Redesigning a nanobody against bacterial single-stranded DNA-binding protein

The target is bacterial single-stranded DNA-binding protein: MLNRVILVGRLVQDPEIRYTQSKGDAVASFTLAVNRPFLNQQGGRDADFINIVTWRRQAENCSQYLKKGSLVAVSGRLQVRSYDDSQGIRRKVAEVVADEVSFLDRPRSSTEETVGPDSFPGDEMTVNEDDIPF

The starting nanobody, numbered sequentially along its chain: QVQLQESGGGLVQAGGSLRLSCAASGTTISNNRVGWYRQAPGKEREFVATILGNRSPFYADSVKGRFTISRDNAKNTVYLQMNSLKPEDTAVYYCAVFPLRDGDKDYWGQGTQVTVSS

Predicted structure:
Amino acid sequence: MLNRVILVGRLVQDPEIRYTQSKGDAVASFTLAVNRPFLNQQGGRDADFINIVTWRRQAENCSQYLKKGSLVAVSGRLQVRSYDDSQGIRRKVAEVVADEVSFLDRPRSSTEETVGPDSFPGDEMTVNEDDIPF
Amino acid sequence: QVQLQESGGGLVQAGGSLRLSCAASGTTISNNRVGWYRQAPGKEREFVATILGNRSPFYADSVKGRFTISRDNAKNTVYLQMNSLKPEDTAVYYCAVFPLRDGDKDYWGQGTQVTVSS
Repeated sequence: MLNRVILVGRLVQDPEIRYTQSKGDAVASFTLAVNRPFLNQQGGRDADFINIVTWRRQAENCSQYLKKGSLVAVSGRLQVRSYDDSQGIRRKVAEVVADEVSFLDRPRSSTEETVGPDSFPGDEMTVNEDDIPF
Repeated sequence: QVQLQESGGGLVQAGGSLRLSCAASGTTISNNRVGWYRQAPGKEREFVATILGNRSPFYADSVKGRFTISRDNAKNTVYLQMNSLKPEDTAVYYCAVFPLRDGDKDYWGQGTQVTVSS
């Protein structure tokens, strides 16, 4: 069945990692800010905020090396979950279950990478040919 | 060649304590996820505790508050302090290292027996 989502965007927050109770499988979640292709009426770019879930070794790598502002490419599948909230209302949550997450920032020798004070999620969507992370 | 050597297992009465150690060679534990798993006879191996890098440890609900995972990077060693032991904790305990690097396999120790008598 055809279901494929391909995104490039920046993390809005550090990844959260958890482990399953029985098998200890890593699962990480984060949100990507993905700029829309056109400027809005104010000359800025609107962004879509897409929930990403990834598993096992990829989850651990994302958790260890990604942080707020990191630029990534994600390839995965769209899944939509339904649940009843605390008020009994049926809700839907869309998530991308990532098969691949590619780090697009320039490689660093430290895990202490700091997004500069002028950098914002979604501002740095262009991939500079001099910034080849992998 | 990567080797993991567990020690510190044994027989202990319920309510007692044991400290397991896992010495690693052929790999460094500081950059990888390390953890403890256990397997009781006739059951599947189950998760106990893990540390990824400098993050806070994560525990299975059944051991929270009783077990503490730690590591000593200078000795390349992972520890599991087990307090308030119960007969249900009886199992073979395995140390594991889960490399972050693509292409590297997970490494498992041979296990150490922990037996908790009532």

Every structure and binding effect described here is a computed prediction, not a measurement.

Problem: The starting nanobody is the first template. Its N31 (CDR1) has no steady contact, while R101 (CDR3) hydrogen-bonds through its backbone to target R57. Is a mutant with N31->S and R101->I likely to gain or lose affinity?

Solution: Likely to lose it. Neither new residue holds a contact, so the missing bond to R57 may be responsible.

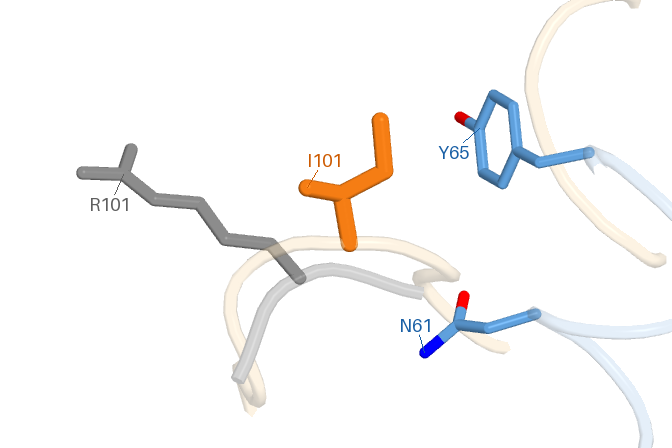
R101->I near target N61 and Y65, with the old side chain gray, the new one orange and target residues blue. Only one of the repeated predictions is pictured each time, with dashes for its possible hydrogen bonds; only those that persist from model to model count as bonds in the text.

Problem: Binder R55 (CDR2) touches target I17 and hydrogen-bonds to S63; binder L100 (CDR3) contacts target E60 and N61. Where do R55->E and L100->G stand against the template?

Solution: Behind it in predicted binding, with no reliable pose. Reversing a charge and removing a packing side chain could each hurt.

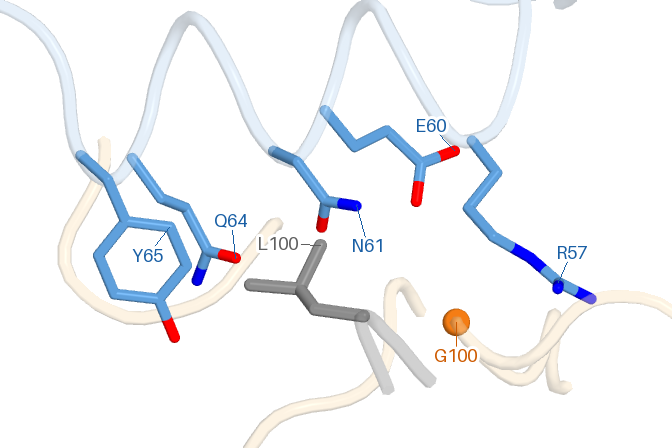
L100->G near target R57, E60, N61, Q64 and Y65.

Problem: Binder R33 (CDR1) forms a salt bridge with target E60 and, like binder T50, rests against target Y19. Binder P99 and R101 bond to target R57 through their backbones. Would R33->W, T50->I, P99->Q and R101->Q leave binding unaffected?

Solution: No, predicted binding drops sharply, and the pose is uncertain. Tryptophan cannot replace the salt bridge, which is one possible cause.

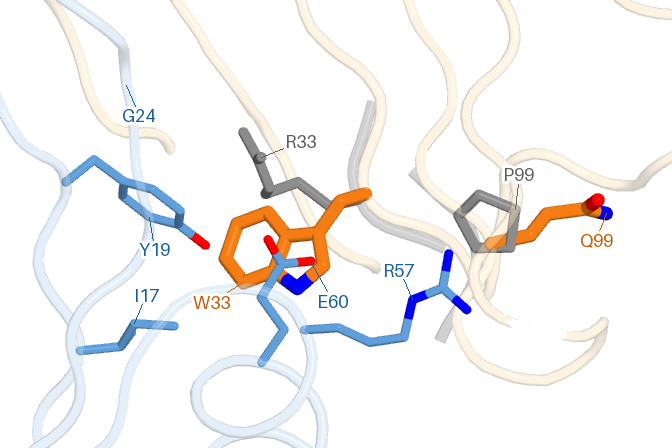
R33->W and P99->Q overlaid on the template's pose, near target Y19, R57 and E60.

Problem: Binder F58 (CDR2) lies against target R18 and Y19. In CDR3, R101 and D104 make backbone bonds to target R57, and K105 has no steady partner. Should F58->Y, R101->G, D104->P and K105->R enhance or reduce affinity?

Solution: They are expected to reduce it. Y58 adds a hydrogen bond to target Y19 and G101 one to target N61, but both R57 bonds go, as does binder L100's bond to N61. Rigid proline may not suit this loop.

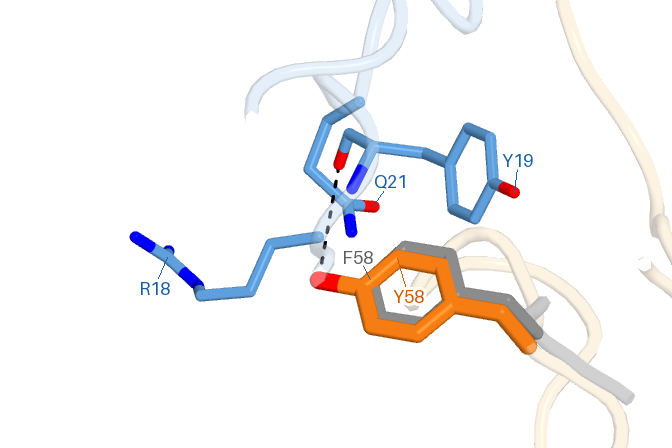
F58->Y near target R18, Y19 and Q21.

Problem: Binder R55 contacts target I17 and S63, while P99, R101 and D104 make backbone bonds to target R57. Do R55->Y, P99->T, R101->G and D104->N strengthen the hold?

Solution: Yes, predicted binding strengthens, and this mutant becomes the template. Y55 packs against target I17 and S63 and hydrogen-bonds to the backbones of P15 and S63, plausibly a good use of a ring tipped with a hydroxyl. T99 and N104 keep the R57 bonds, G101 takes over L100's bond to target N61, and binder N31 gains one to target Q64. No single substitution can claim the credit.

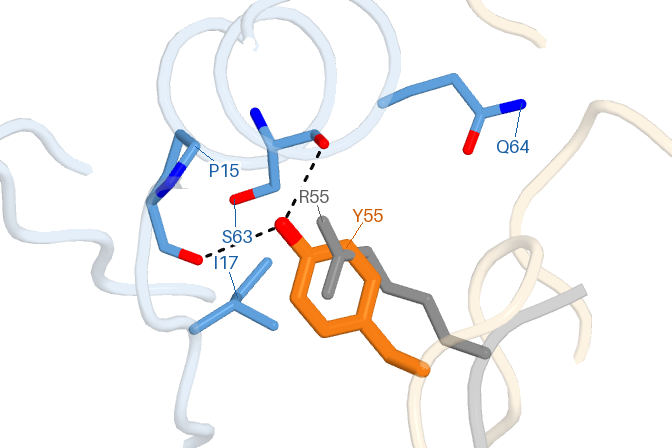
R55->Y near target P15, I17, S63 and Q64.

Problem: Binder N31 bonds to target Q64, F58 lies against target R18 and Y19, and T99 and N104 bond to target R57. Do N31->T, F58->Y, T99->V and N104->D make binding tighter, looser or the same?

Solution: Looser, by prediction. T31 and Y58 preserve their contacts, and D104 trades its backbone bond for a salt bridge with R57. V99 loses contact, and binder L100 leaves target N61, suggesting a less well seated CDR3.

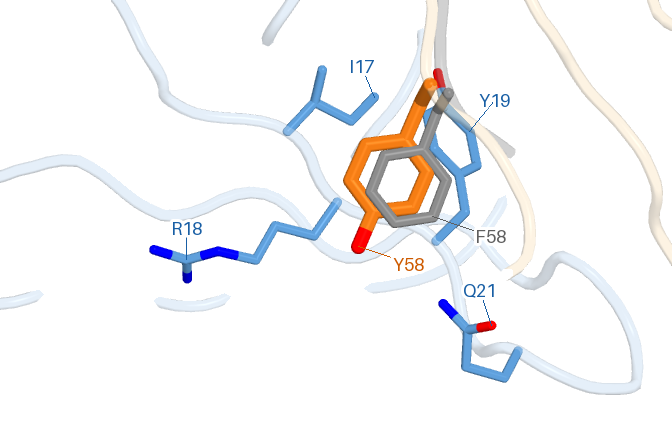
F58->Y near target I17, R18, Y19 and Q21.

Problem: Binder L100 nestles against helical target residues E60, N61, Q64 and Y65, and binder D106 pairs with target R57. Are L100->N and D106->W likely to gain or lose affinity?

Solution: Likely to lose a great deal, and no dependable pose emerges. Giving up both nonpolar packing and a charge pair probably undermines CDR3.

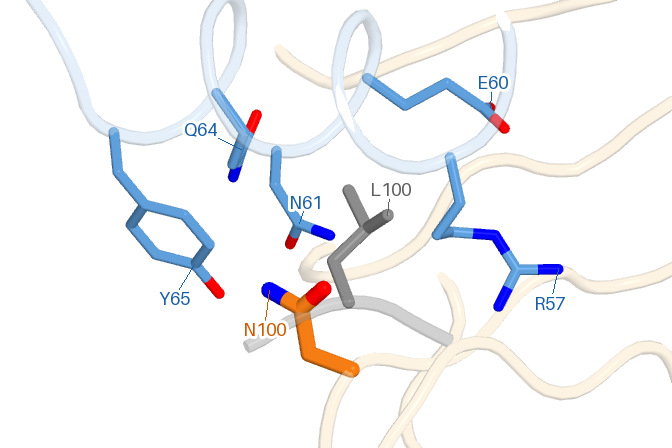
L100->N overlaid on the template's pose, near target E60, N61, Q64 and Y65.

Problem: Binder F58 meets target R18 and Y19, G103 has no steady partner, N104 bonds to target R57, and K105 grazes it. Where do F58->Y, G103->D, N104->P and K105->D place the mutant?

Solution: Far behind the template in predicted binding. Y58 gains a bond to Y19, but P104 only packs against R57, neither aspartate forms a salt bridge, and binder N31 loses its bond to target Q64. Replacing glycine and adding proline may overconstrain the loop.

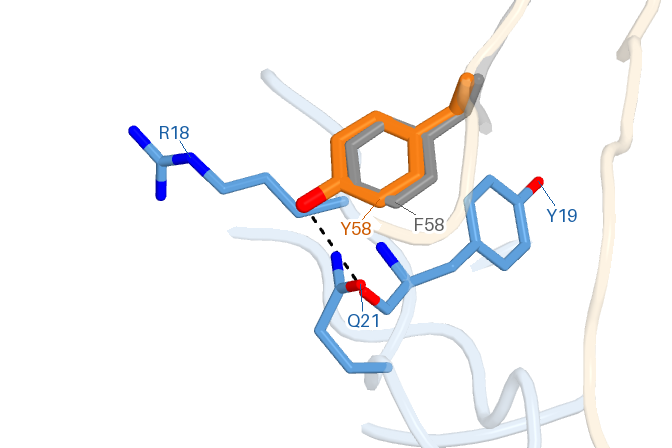
F58->Y near target R18, Y19 and Q21.

Problem: Binder N31 makes a backbone bond to target Q64, and D102 (CDR3) has no steady contact. Would N31->T and D102->Y leave binding unaffected?

Solution: No, predicted binding rises, giving a new template. T31 only brushes Q64 and Y102 only brushes target P117, so the contacts do not explain the gain.

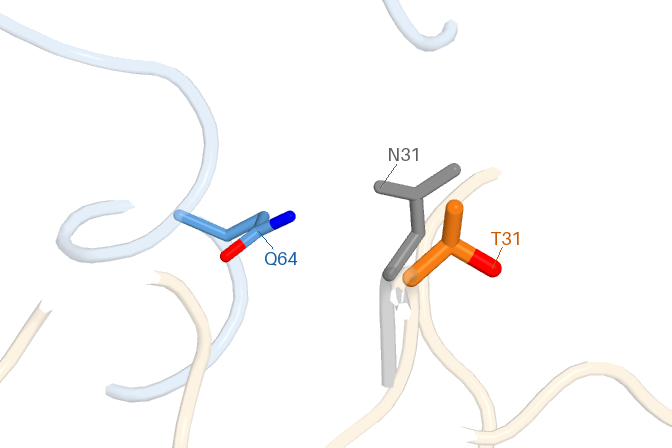
N31->T near target Q64, with the old binder overlaid on the new pose.

Problem: Binder S56 (CDR2) has no steady partner, F58 meets target R18 and Y19, N104 contacts target R57 and N61, and K105 grazes R57. Should S56->P, F58->Y, N104->P and K105->D enhance or reduce affinity?

Solution: They are expected to reduce it greatly, leaving the pose unresolved. Proline 104 again accompanies a loss, and it cannot supply asparagine's side-chain hydrogen bonds.

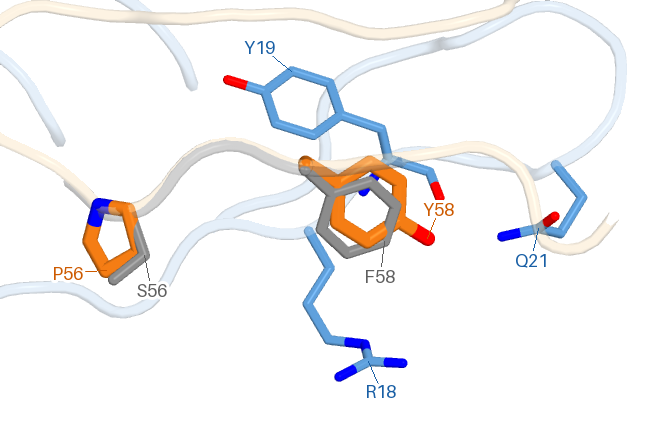
F58->Y and S56->P overlaid on the template's pose, near target R18, Y19 and Q21.

Problem: Binder R33 contacts target Y19 and E60, L52 (CDR2) packs against target E60 and Q64, F98 grazes target R57 and E60, and D106 pairs with R57. Do R33->Y, L52->G, F98->L and D106->E strengthen the hold?

Solution: No, predicted binding is much weaker, with no trustworthy pose. Glutamate keeps the charge at 106, but losing R33's salt bridge and L52's bulk may leave the target helix poorly held.

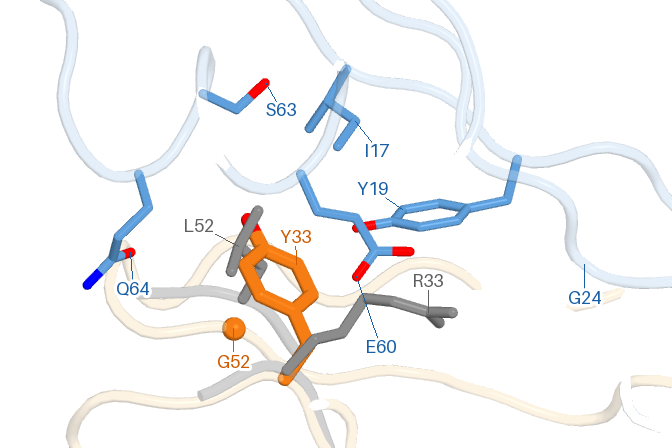
R33->Y and L52->G overlaid on the template's pose, near target Y19, E60 and Q64.

Problem: Binder T31 and Y59 graze target Q64 and Q21 respectively, R33 pairs with target E60, and T99 bonds to target R57. What is the verdict on T31->N, R33->Y, Y59->R and T99->I: tighter, looser or the same?

Solution: Much looser in the prediction, without a settled pose. Asparagine 31 served in earlier templates, so suspicion falls on the other three.

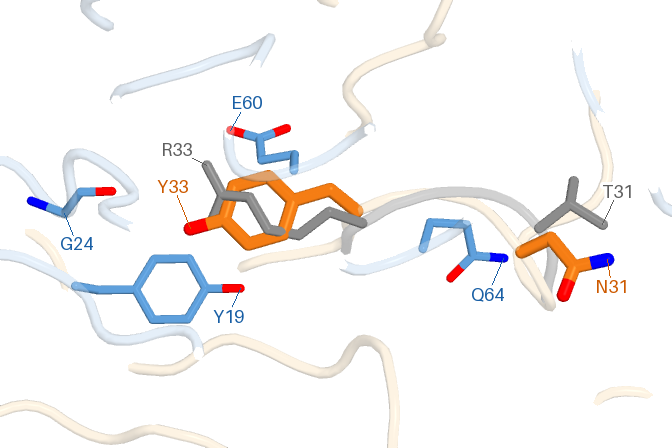
R33->Y and T31->N overlaid on the template's pose, near target Y19, E60 and Q64.

Problem: Binder R33 and T50 both touch target Y19, and R33 also pairs with target E60. Binder T31 and K105 graze target Q64 and R57 respectively. Are T31->A, R33->I, T50->L and K105->I likely to gain or lose affinity?

Solution: Likely to lose heavily, and the binder cannot be placed reliably. Nonpolar side chains offer E60 no counter-charge, and leucine may crowd Y19.

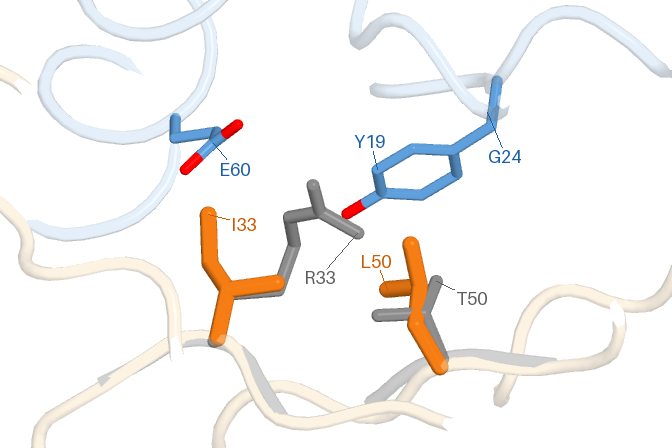
R33->I and T50->L overlaid on the template's pose, near target Y19, G24 and E60.

Problem: Binder R33 pairs with target E60, Y55 covers target P15, I17 and S63, F58 meets target R18 and Y19, and T99 bonds to target R57. Where do R33->G, Y55->V, F58->L and T99->K stand against the template?

Solution: Far behind in predicted binding, with an uncertain pose. Two rings and a salt bridge disappear together, and lysine may repel R57.

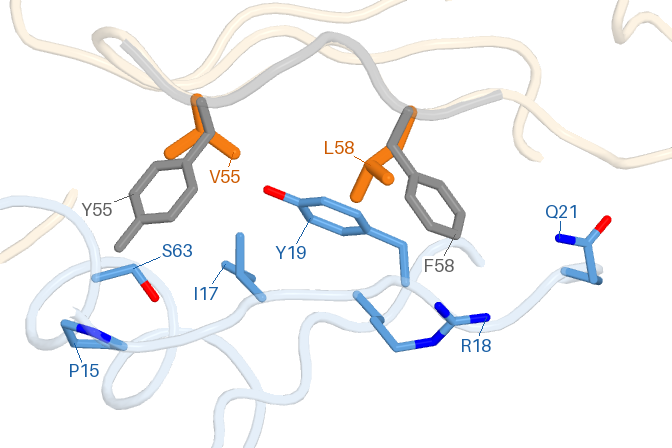
Y55->V and F58->L overlaid on the template's pose, near target P15, I17, R18, Y19 and S63.

Problem: Binder T31 grazes target Q64, F98 grazes target R57 and E60, G101 bonds to target N61, and Y102 brushes target P117. Would T31->D, F98->R, G101->F and Y102->E leave binding unaffected?

Solution: No, predicted binding falls steeply. F101 adds packing against target Y65, and R98 pairs with E60 but sits beside the like-charged R57. That repulsion may unsettle CDR3, where T99 loses its R57 bond and L100 and N104 lose their N61 contacts.

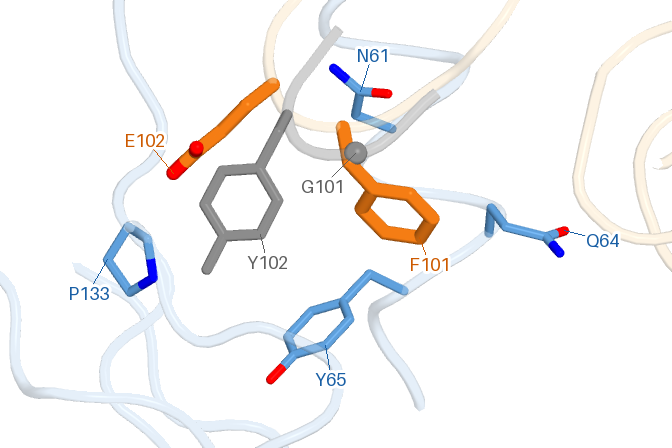
G101->F and Y102->E near target N61, Q64 and Y65, with the old binder overlaid on the new pose.

Problem: Binder T50 and F58 both rest against target Y19, and F58 also meets target R18. Should T50->G and F58->R enhance or reduce affinity?

Solution: They are expected to reduce it sharply, with no credible pose. Y19 probably loses packing from both positions, and arginine may repel R18.

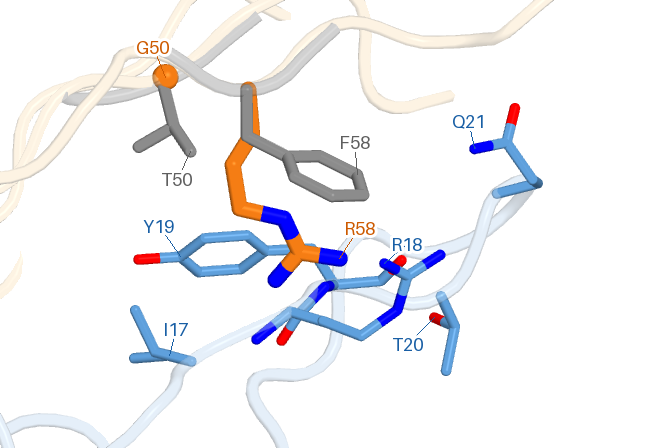
F58->R and T50->G overlaid on the template's pose, near target R18 and Y19.

Problem: Binder N54 and S56 (CDR2) have no steady contacts, F58 meets target R18 and Y19, and Y102 brushes target P117. Do N54->R, S56->P, F58->Y and Y102->R strengthen the hold?

Solution: Yes, predicted binding strengthens, and this becomes the template. R54 forms a salt bridge with target D14 and a hydrogen bond to the backbone of target L66. Y58 keeps the ring's packing, P56 makes no steady contact, R102 grazes target D118, and binder L52 leaves target E60. R54's new contacts are the likeliest explanation, though no mutant isolates them.

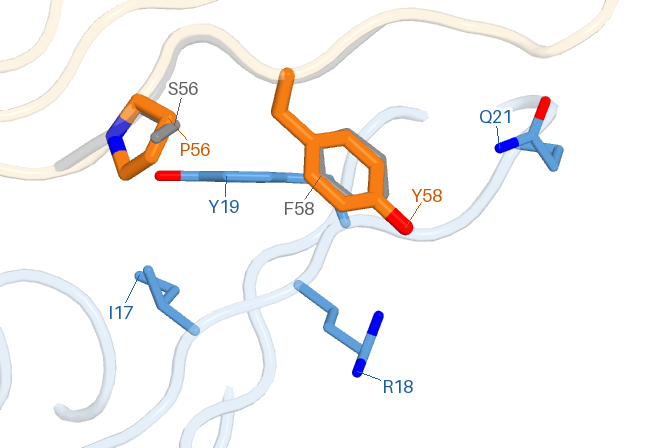
F58->Y and S56->P near target I17, R18, Y19 and Q21.

That last mutant is the best design, with a confidently modelled interface and far better predicted binding than the start: QVQLQESGGGLVQAGGSLRLSCAASGTTISTNRVGWYRQAPGKEREFVATILGRYPPYYADSVKGRFTISRDNAKNTVYLQMNSLKPEDTAVYYCAVFTLGRGNKDYWGQGTQVTVSS

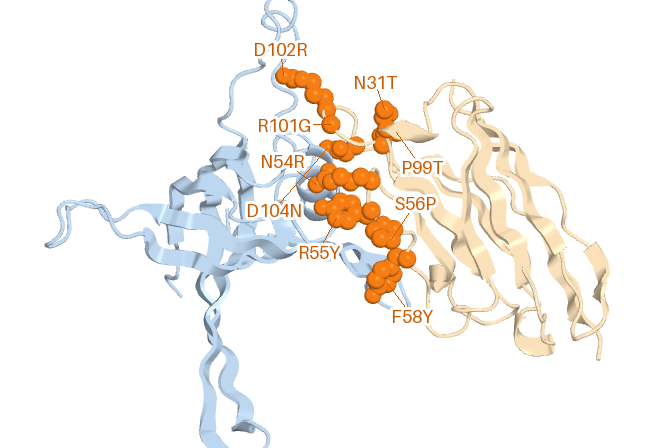
The final complex, with the target pale blue, the binder pale orange and side chains that differ from the start as orange spheres.

Substitutions always come in groups here, so the lessons are inferences. Around target R18 and Y19, the predictions favor an aromatic ring at binder 58 and threonine at 50, with framework F47 and D61 holding the stretch from target Y19 to G24. They favor tyrosine at binder 55 against target P15, I17 and S63, and three charge pairs: binder R33 with target E60, R54 with target D14, and D106 with target R57. Along the target helix, they favor leucine at binder 100 for packing, with T99, G101 and N104 hydrogen-bonding to target R57 and N61.

The predictions disfavor replacing binder R33, putting proline at 104, removing the ring at 58 or the bulk at 100, and crowding target R18 or R57 with positive charge.